Scientist: The site on this Bacteroidota thioesterase mixes a cluster of arginines with valines and prolines, much of it in loops. How can an antibody Fv accommodate both positive charge and nonpolar surface?

The target sequence is MVKYVNKIRVRYNETDKMGIVYHGNYAVYFEASRLEMLRSRGLSYREMEEMGVMLPVAELKVKYIKSAYYDDVLDVEVTLRQKPSVRVLFDYSITNQNGELVATGSVTLACVDAVTRRPCRAPEYFLKCFPEFE

The starting Fv is VH: EVKLQESGGGLVQPGGSMKLSCVASGFTFSEYNMSWVRQSPEKGLEWVAEIGTPFFSYATHYAESVKGKFIISRDDSKSRLYLQMNSLRAEDTGIYYCVLLSEEDPDFDYWGQGTSVTVSS VL: DIQLTQSPAFMAASPGEKVTITCSVSSSIKTDKLHWYQQKSETSPKPWIYGTSNLASGVPVRFSGSGSGTSYSLTISSMEAEDAATYYCQQTYTVEITFGGGTKLEIK

Modelled complex:
């Protein structure tokens, strides 16, 4: 497995009247963090789309443990669980600036050919960026 | 464990209609694109049509040779795939396969046994 | 749409002979979009080689695939009686999937 930590500061527009992060924004935090993990390995969604591969979300799970508030600094730990194939499996653990667990979750992405809209394998240029699985 | 079983083939006169059915089991049917492929001695293997998942709004695609004549459809609640064939001609004769075509894992590329369609007067 | 032309349409080989079957594609495609199927009498096609060079599960190592652009091939390093079958190439590069005309391979 491969891990990456993304830091996110909670913005006011991400919170409700009580200053608590709206539950839907955890999906946005997950997305932002996996994009940074991929970028750190030399991959971007833009480049993958130009090469003809899309990664739509097939499944999203979130477990809410503790509220996060405006101006909290969240450590979003992204784990690439196993070697990508037709699916890319990400696990998430979010802690706040005090080390407290805020949320956990998982995202399953499907590899899809951008032209045909058919399932496809994760391409070799994706796999080469994660040599830990070889 | 994955099984695809076609039915509904037989003899039909030119200009007639026929509806093929395929029952799927052993996998989550709604997660996969499904196709019909036909085979004849003269033309070999021909892809006929494909229908996407709910995720892609059941988008359909047809070979030029059957566009406007055939209608692919699916019922995910029954794990069934259908092919409505209209205005049939002799060149539509062949064995029709219900197919899950997988680029990602050839061990997940499944073909049914086929159902025979004969268009003859 | 993309046309695939297989050559030869028919061949026979003795046990132990090297066999090469070619698939010519009307325009350049990506190598991960060219596949091979094996079909024996009275059965449906089976996936054999995917993405040009990857063997499907259970395919003997005497089979190999290669190619790029518009030219692809399937090779049997040493023909065996069980290899007698019809072989089809397939492209999935475009929305319209197309197959080659097939190569019927017989044992001498």
């Amino acid at each position: 497995m491969v891990k990456y930590v993304n830091k996110i500061r909670v913005r006011y527009n991400e919170t409700d009247k009580m200053g608590i992060v709206y539950h839907g924004n955890y999906a946005v935090y997950f997305e932002a963090s996996r994009l940074e993990m991929l970028r750190s390995r030399g991959l971007s969604y833009r480049e993958m789309e130009e090469m003809g591969v899309m990664l739509p979300v097939a499944e999203l799970k979130v477990k809410y443990i503790k509220s996060a508030y405006y101006d909290d600094v969240l450590d979003v730990e992204v784990t690439l669980r196993q070697k990508p194939s037709v699916r890319v499996l990400f696990d998430y653990s979010i802690t706040n600036q005090n080390g407290e667990l805020v949320a956990t979750g998982s995202v399953t992405l499907a590899c899809v050919d951008a032209v045909t809209r058919r399932p496809c394998r994760a391409p070799e240029y994706f796999l080469k960026c994660f040599p830990e699985f070889e | 464990e994955v099984k695809l079983q076609e039915s509904g083939g037989g003899l039909v006169q030119p200009g007639g209609s026929m509806k093929l059915s395929c029952v799927a089991s052993g996998f989550t049917f709604s997660e996969y694109n499904m196709s019909w492929v036909r085979q004849s001695p003269e033309k070999g293997l021909e892809w006929v049509a494909e229908i996407g998942t709910p995720f892609f709004s059941y988008a359909t695609h047809y070979a030029e040779s059957v566009k406007g004549k055939f209608i692919i459809s699916r019922d995910d609640s029954k794990s069934r795939l259908y092919l409505q064939m209209n205005s049939l001609r002799a060149e539509d004769t062949g064995i029709y396969y219900c197919v899950l075509l997988s680029e990602e894992d050839p061990d997940f590329d499944y073909w049914g046994q086929g159902t025979s369609v004969t268009v003859s007067s | 749409d993309i046309q695939l032309t297989q050559s030869p349409a028919f061949m026979a080989a003795s046990p132990g002979e090297k066999v090469t079957i070619t698939c010519s594609v009307s325009s350049s495609i990506k190598t991960d979009k060219l596949h091979w199927y094996q079909q024996k009498s009275e059965t449906s096609p089976k996936p054999w080689i995917y993405g040009t060079s990857n063997l499907a599960s259970g395919v003997p190592v005497r089979f190999s695939g290669s190619g790029s652009g518009t030219s692809y091939s399937l090779t049997i390093s040493s023909m065996e009686a069980e290899d007698a079958a019809t072989y089809y190439c397939q492209q999935t590069y475009t929305v319209e999937i197309t197959f080659g005309g097939g190569t019927k391979l017989e044992i001498k």

Colleague: The structures here are computed, and so is every change in binding; nothing is measured. Numbering runs sequentially along each chain. Initially, heavy-chain Glu50 forms a salt bridge with target Arg118, which also packs against light-chain Ile97 and hydrogen-bonds to the backbone of light-chain Thr94 and Val95. Each candidate is compared with the template, the best design so far.

Scientist: What does heavy-chain L101R/P106Q do?

Colleague: Predicted binding is stronger, and this becomes the template. Neither original CDR-H3 residue steadily touches the target, nor does Gln106. Arg101 sits near target Arg118, where like charges should repel, so the contacts don't explain the gain.

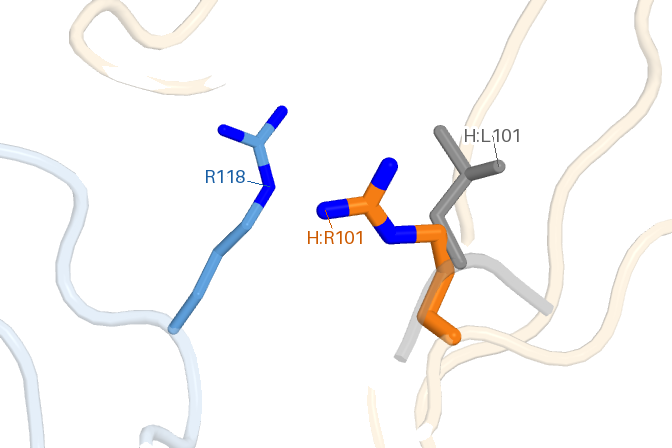
Heavy-chain L101R beside target Arg118, with the old side chain gray, the new one orange and target residues blue. Here and below, any dashes link polar atoms that lie close in one sampled model; only those that persist from model to model count as bonds in the text.

Scientist: And heavy-chain E103Q with light-chain G51A?

Colleague: Predicted binding is about the same, so the template stays. Like the glutamate, Gln103 packs against target Val86, Cys120 and Arg121. It adds hydrogen bonds involving Pro119, Cys120 and Arg121, without evident benefit. Light-chain position 51 makes no steady contact either way.

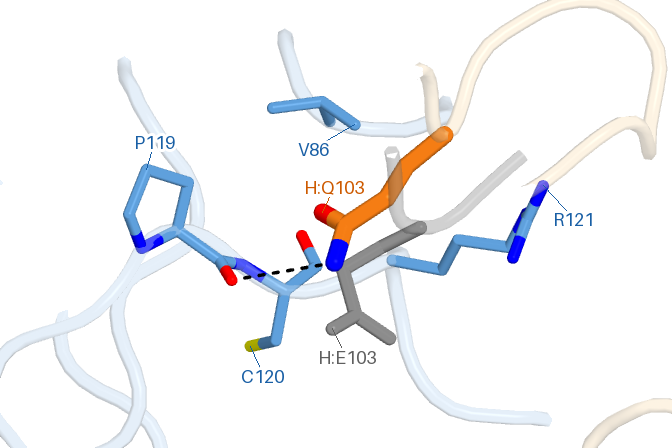
Heavy-chain E103Q with target Val86, Pro119, Cys120 and Arg121.

Scientist: How about heavy-chain N33W with light-chain D32E?

Colleague: This pair makes predicted binding much stronger, and both mutations carry forward. In CDR-H1, Asn33 packs only against target Pro119, while Trp33 also reaches Arg118. A broad aromatic ring suits both proline and arginine, and light-chain position 32 stays off the target. Tryptophan is thus the likelier cause, though it isn't tested alone.

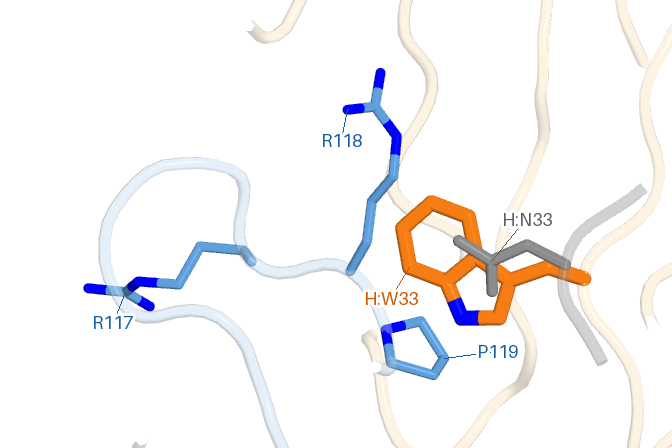
Heavy-chain N33W with target Arg117, Arg118 and Pro119.

Scientist: What follows from heavy-chain F56R with light-chain Y50L?

Colleague: Weaker predicted binding. Phe56 in CDR-H2 lies against target Val112, Arg117 and Pro119; arginine gives that up and brings positive charge near Arg117. The light-chain framework mutation also removes Tyr50's packing on target Arg121. Either loss could matter, although heavy-chain Trp33 gains contact with Arg117.

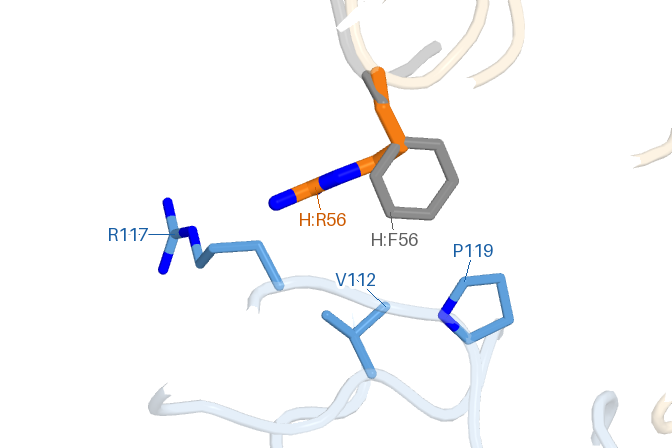
Heavy-chain F56R with target Val112, Arg117 and Pro119.

Scientist: Suppose we combine heavy-chain E103D and light-chain I97W?

Colleague: Binding is predicted to be much weaker. In this template, Glu103 packs on target Val86 and forms a salt bridge with Arg87; the shorter aspartate only grazes Val86. Trp97 in CDR-L3 still meets target Arg118, but its bulk may fit poorly. Their effects can't be separated.

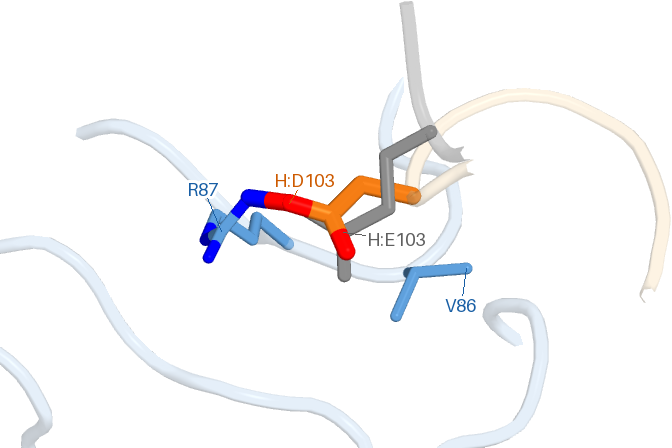
Heavy-chain E103D with target Val86 and Arg87.

Scientist: What about light-chain Y93F/V95T?

Colleague: Predicted binding hardly changes, and neither is kept. Either ring at 93 just brushes target Thr116. Thr95 loses valine's packing on Thr116 but retains the backbone hydrogen bond to Arg118, which heavy-chain Arg101 now also contacts. That valine packing may be dispensable.

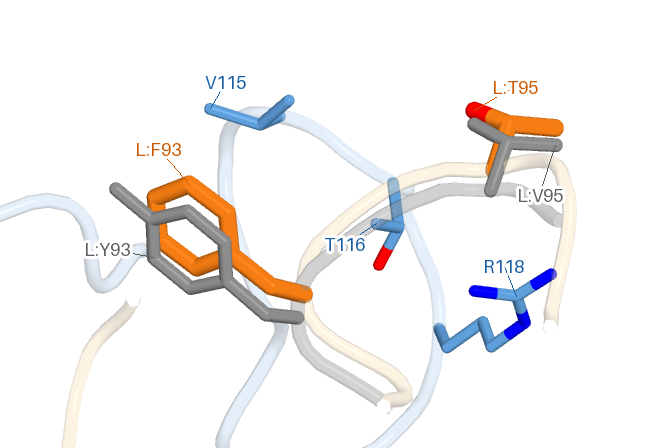
Light-chain Y93F/V95T with target Val115, Thr116 and Arg118.

Scientist: And light-chain Y93L/I97S?

Colleague: Here predicted binding is weaker. Leu93 skims target Thr116 as tyrosine does, but the small, polar Ser97 loses isoleucine's contact with Arg118. This suggests that the arginine benefits from nonpolar support.

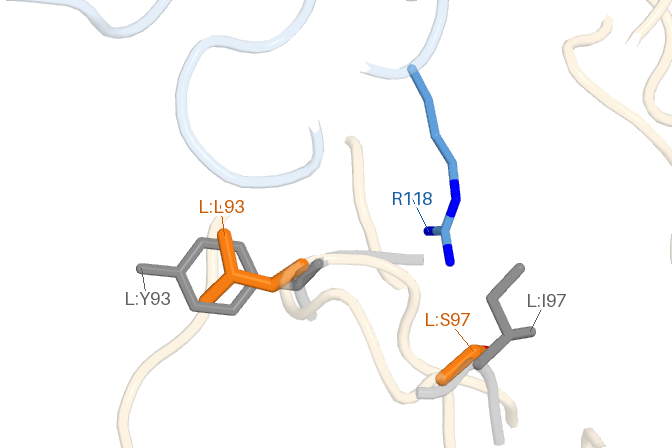
Light-chain Y93L/I97S with target Arg118.

Scientist: How does heavy-chain F55M with light-chain K33N fare?

Colleague: It leaves predicted binding essentially unchanged, and the template stands. Phe55 covers target Pro56, Val57 and Ala58; methionine, also nonpolar, trades Val57 for Ala110. Asn33 gives up lysine's salt bridge to target Asp113, and light-chain Tyr50 leaves Arg121. New contacts from heavy-chain Arg101 to Arg118 and Glu104 to Arg121 may compensate.

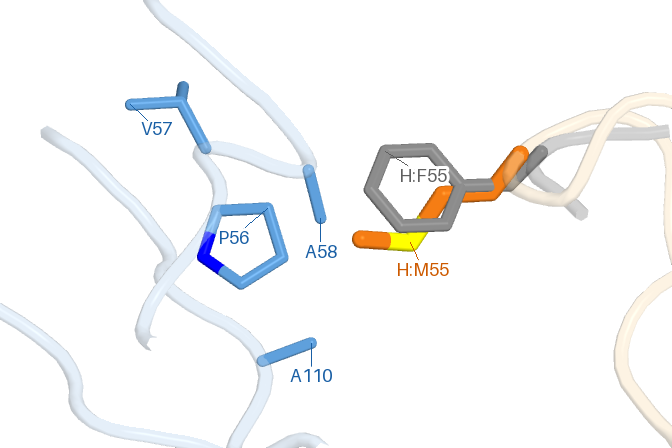
Heavy-chain F55M with target Pro56, Val57, Ala58 and Ala110.

Scientist: What happens with heavy-chain E50D/F55Q?

Colleague: The prediction is weaker binding. Asp50 keeps the salt bridge to target Arg118 but not glutamate's packing, though heavy-chain His61 now touches that arginine. Polar Gln55 retains only Ala58 from phenylalanine's patch. Both losses plausibly contribute.

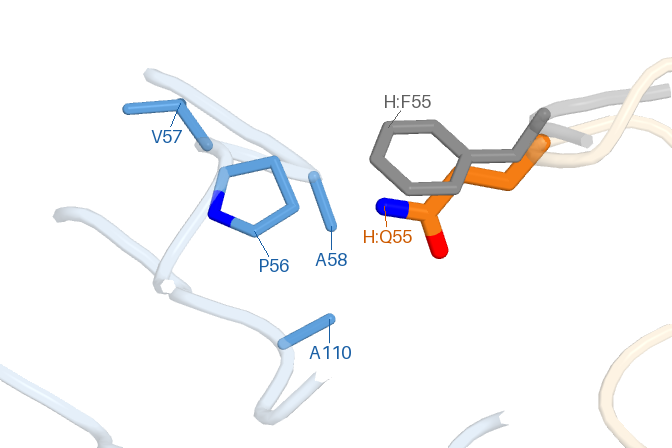
Heavy-chain F55Q with target Pro56, Val57, Ala58 and Ala110.

Scientist: Take heavy-chain F56H with light-chain Y93F.

Colleague: Predicted binding comes out weaker. The smaller, more polar His56 loses target Val112 and only grazes Arg117 and Pro119, while heavy-chain Trp33 picks up Arg117. Phe93 keeps its marginal contact with target Thr116 and appears in an earlier neutral pair, so histidine is the likelier cause.

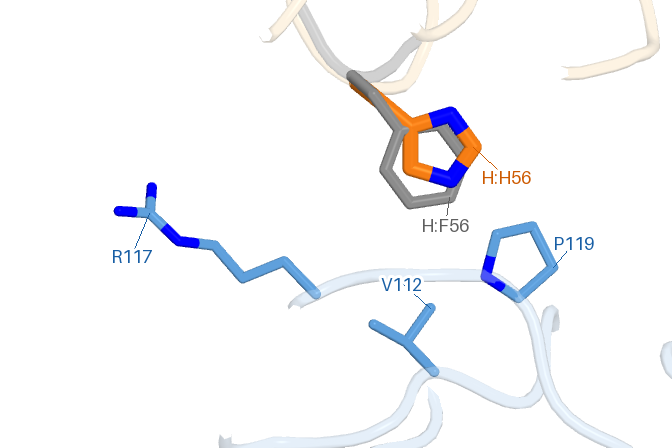
Heavy-chain F56H with target Val112, Arg117 and Pro119.

Scientist: What of heavy-chain E50Y with light-chain V95D?

Colleague: Predicted binding is far weaker. The complex can't be placed reliably, so the new contacts are unknown. Tyrosine cannot replace Glu50's salt bridge to target Arg118, and aspartate introduces charge where Val95 packs on Thr116. Either might unsettle the site.

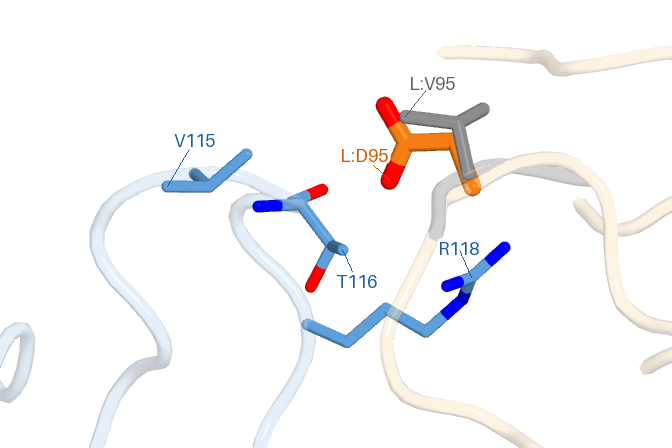
Light-chain V95D, laid onto the template's pose, with target Val115, Thr116 and Arg118.

Scientist: And heavy-chain E103S/F108L?

Colleague: There is no clear change in predicted binding, so neither is adopted. Ser103 exchanges glutamate's contacts with target Val86 and Arg87 for packing on Pro119 and a hydrogen bond to its backbone. Position 108 has no steady contact before or after. The Arg87 salt bridge therefore seems replaceable, and its loss alone may not explain the Asp103 candidate.

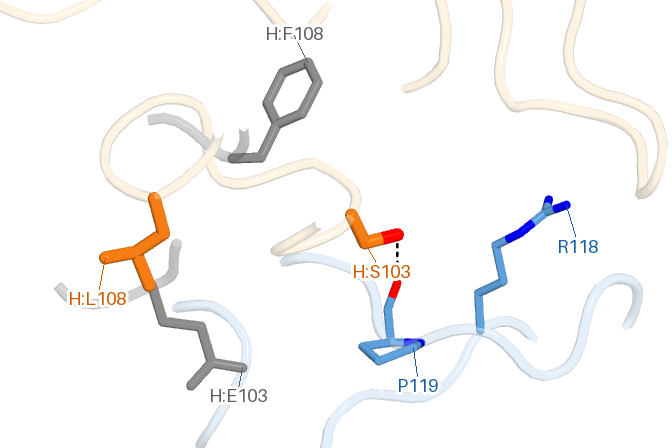
Heavy-chain E103S/F108L with target Arg118 and Pro119, the template laid onto the new pose.

Scientist: What does heavy-chain W33D with light-chain T92S give?

Colleague: Much weaker predicted binding. Asp33 keeps target Pro119 but loses tryptophan's packing on Arg118, and forms no salt bridge despite its charge. Ser92 brushes target Thr116 and Arg118 just as threonine does. As with asparagine at 33, the ring appears to be what is missing.

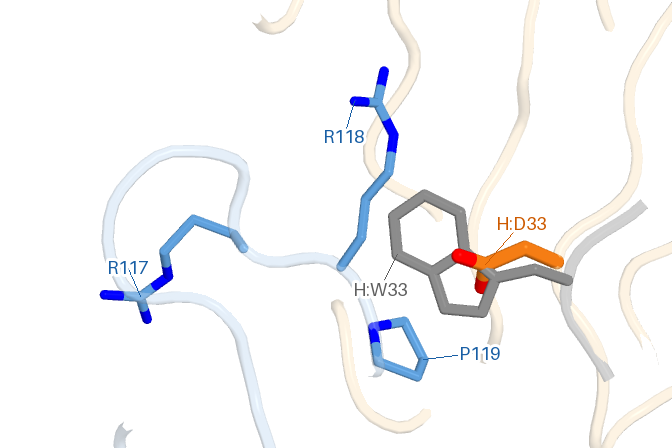
Heavy-chain W33D with target Arg117, Arg118 and Pro119.

Scientist: How about heavy-chain F55M/F56L?

Colleague: Together they make predicted binding far weaker. Met55 touches target Ala58 and Ala110 but loses Pro56 and Val57. Leu56 loses Val112 and Pro119 and scarcely reaches Arg117, which heavy-chain Trp33 now contacts. Since Met55 is tolerated in another pairing, I suspect Leu56, or the loss of both rings at once.

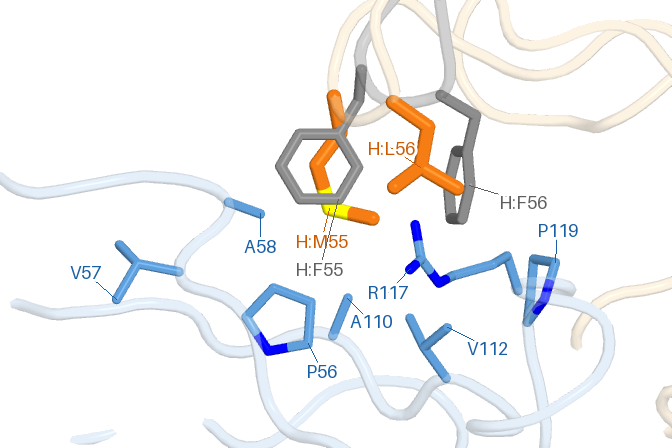
Heavy-chain F55M/F56L with target Pro56, Val57, Ala58, Ala110, Val112, Arg117 and Pro119.

Scientist: And heavy-chain E50G/E103I?

Colleague: Predicted binding is much weaker, with no dependable pose to inspect. The mutations remove the glutamates that pair with target Arg118 and Arg87. Serine is tolerated at 103, whereas every candidate replacing Glu50 does worse, which points toward position 50 without clearing isoleucine.

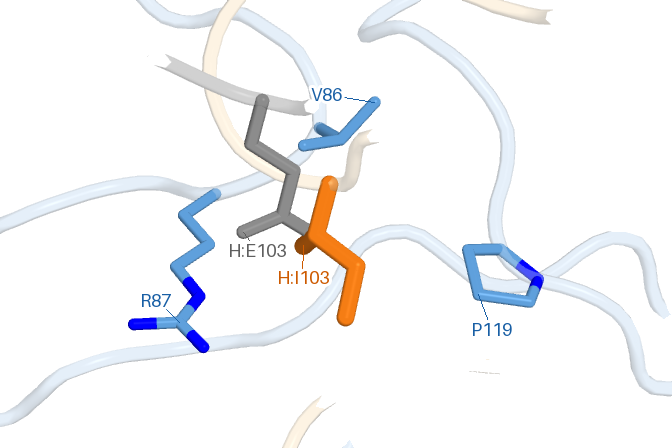
Heavy-chain E103I with target Val86, Arg87 and Pro119.

Scientist: What about light-chain Y93N/E96Q?

Colleague: Predicted binding is stronger, and this becomes the template. Asn93, like tyrosine, only skims target Thr116, and position 96 makes no steady contact either way. Elsewhere, the backbones of heavy-chain Glu103 and Glu104 gain hydrogen bonds to target Arg121. The effect may be indirect, and neither mutation can be credited alone.

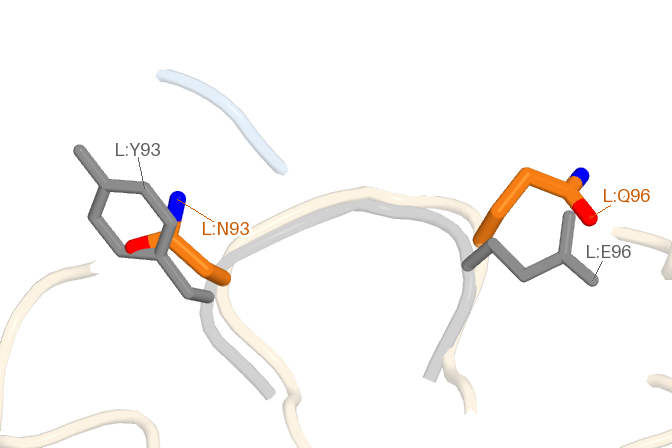
Light-chain Y93N/E96Q, with no target residue close enough to be drawn.

Scientist: Which design is best overall?

Colleague: That one, carrying heavy-chain N33W/L101R/P106Q and light-chain D32E/Y93N/E96Q. Its predicted binding is much stronger than the starting design's, with moderate confidence in the modelled interface.

The final Fv is VH: EVKLQESGGGLVQPGGSMKLSCVASGFTFSEYWMSWVRQSPEKGLEWVAEIGTPFFSYATHYAESVKGKFIISRDDSKSRLYLQMNSLRAEDTGIYYCVLRSEEDQDFDYWGQGTSVTVSS VL: DIQLTQSPAFMAASPGEKVTITCSVSSSIKTEKLHWYQQKSETSPKPWIYGTSNLASGVPVRFSGSGSGTSYSLTISSMEAEDAATYYCQQTNTVQITFGGGTKLEIK

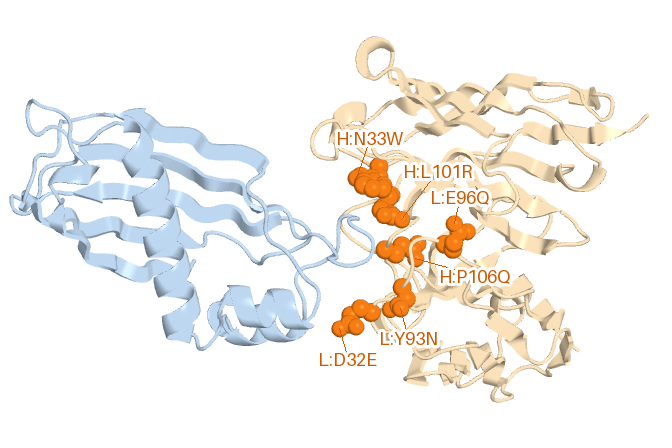
The whole final complex, with the target pale blue, the binder pale orange and side chains that differ from the start as orange spheres.

Scientist: So what does this target want from a binder?

Colleague: The predictions favor surrounding target Arg118 with a glutamate at heavy-chain 50, a tryptophan at heavy-chain 33, an isoleucine at light-chain 97 and backbone hydrogen bonds from light-chain 94 and 95. They also favor nonpolar cover: phenylalanine at heavy-chain 56 against target Val112 and Pro119, and phenylalanine or possibly methionine at 55 by Pro56 and Ala58. Heavy-chain 103 and 104 hold target Arg121 through their backbones, and the side chain at 103 has some latitude.

Because mutations come in pairs, individual preferences remain inferences. On that footing, the predictions argue against replacing heavy-chain Glu50 or Phe56, putting a small polar residue at heavy-chain 33 or glutamine at 55, and swapping light-chain Ile97 for something much smaller or bulkier. Adding acidic residues near these arginines appears to be no substitute for close packing.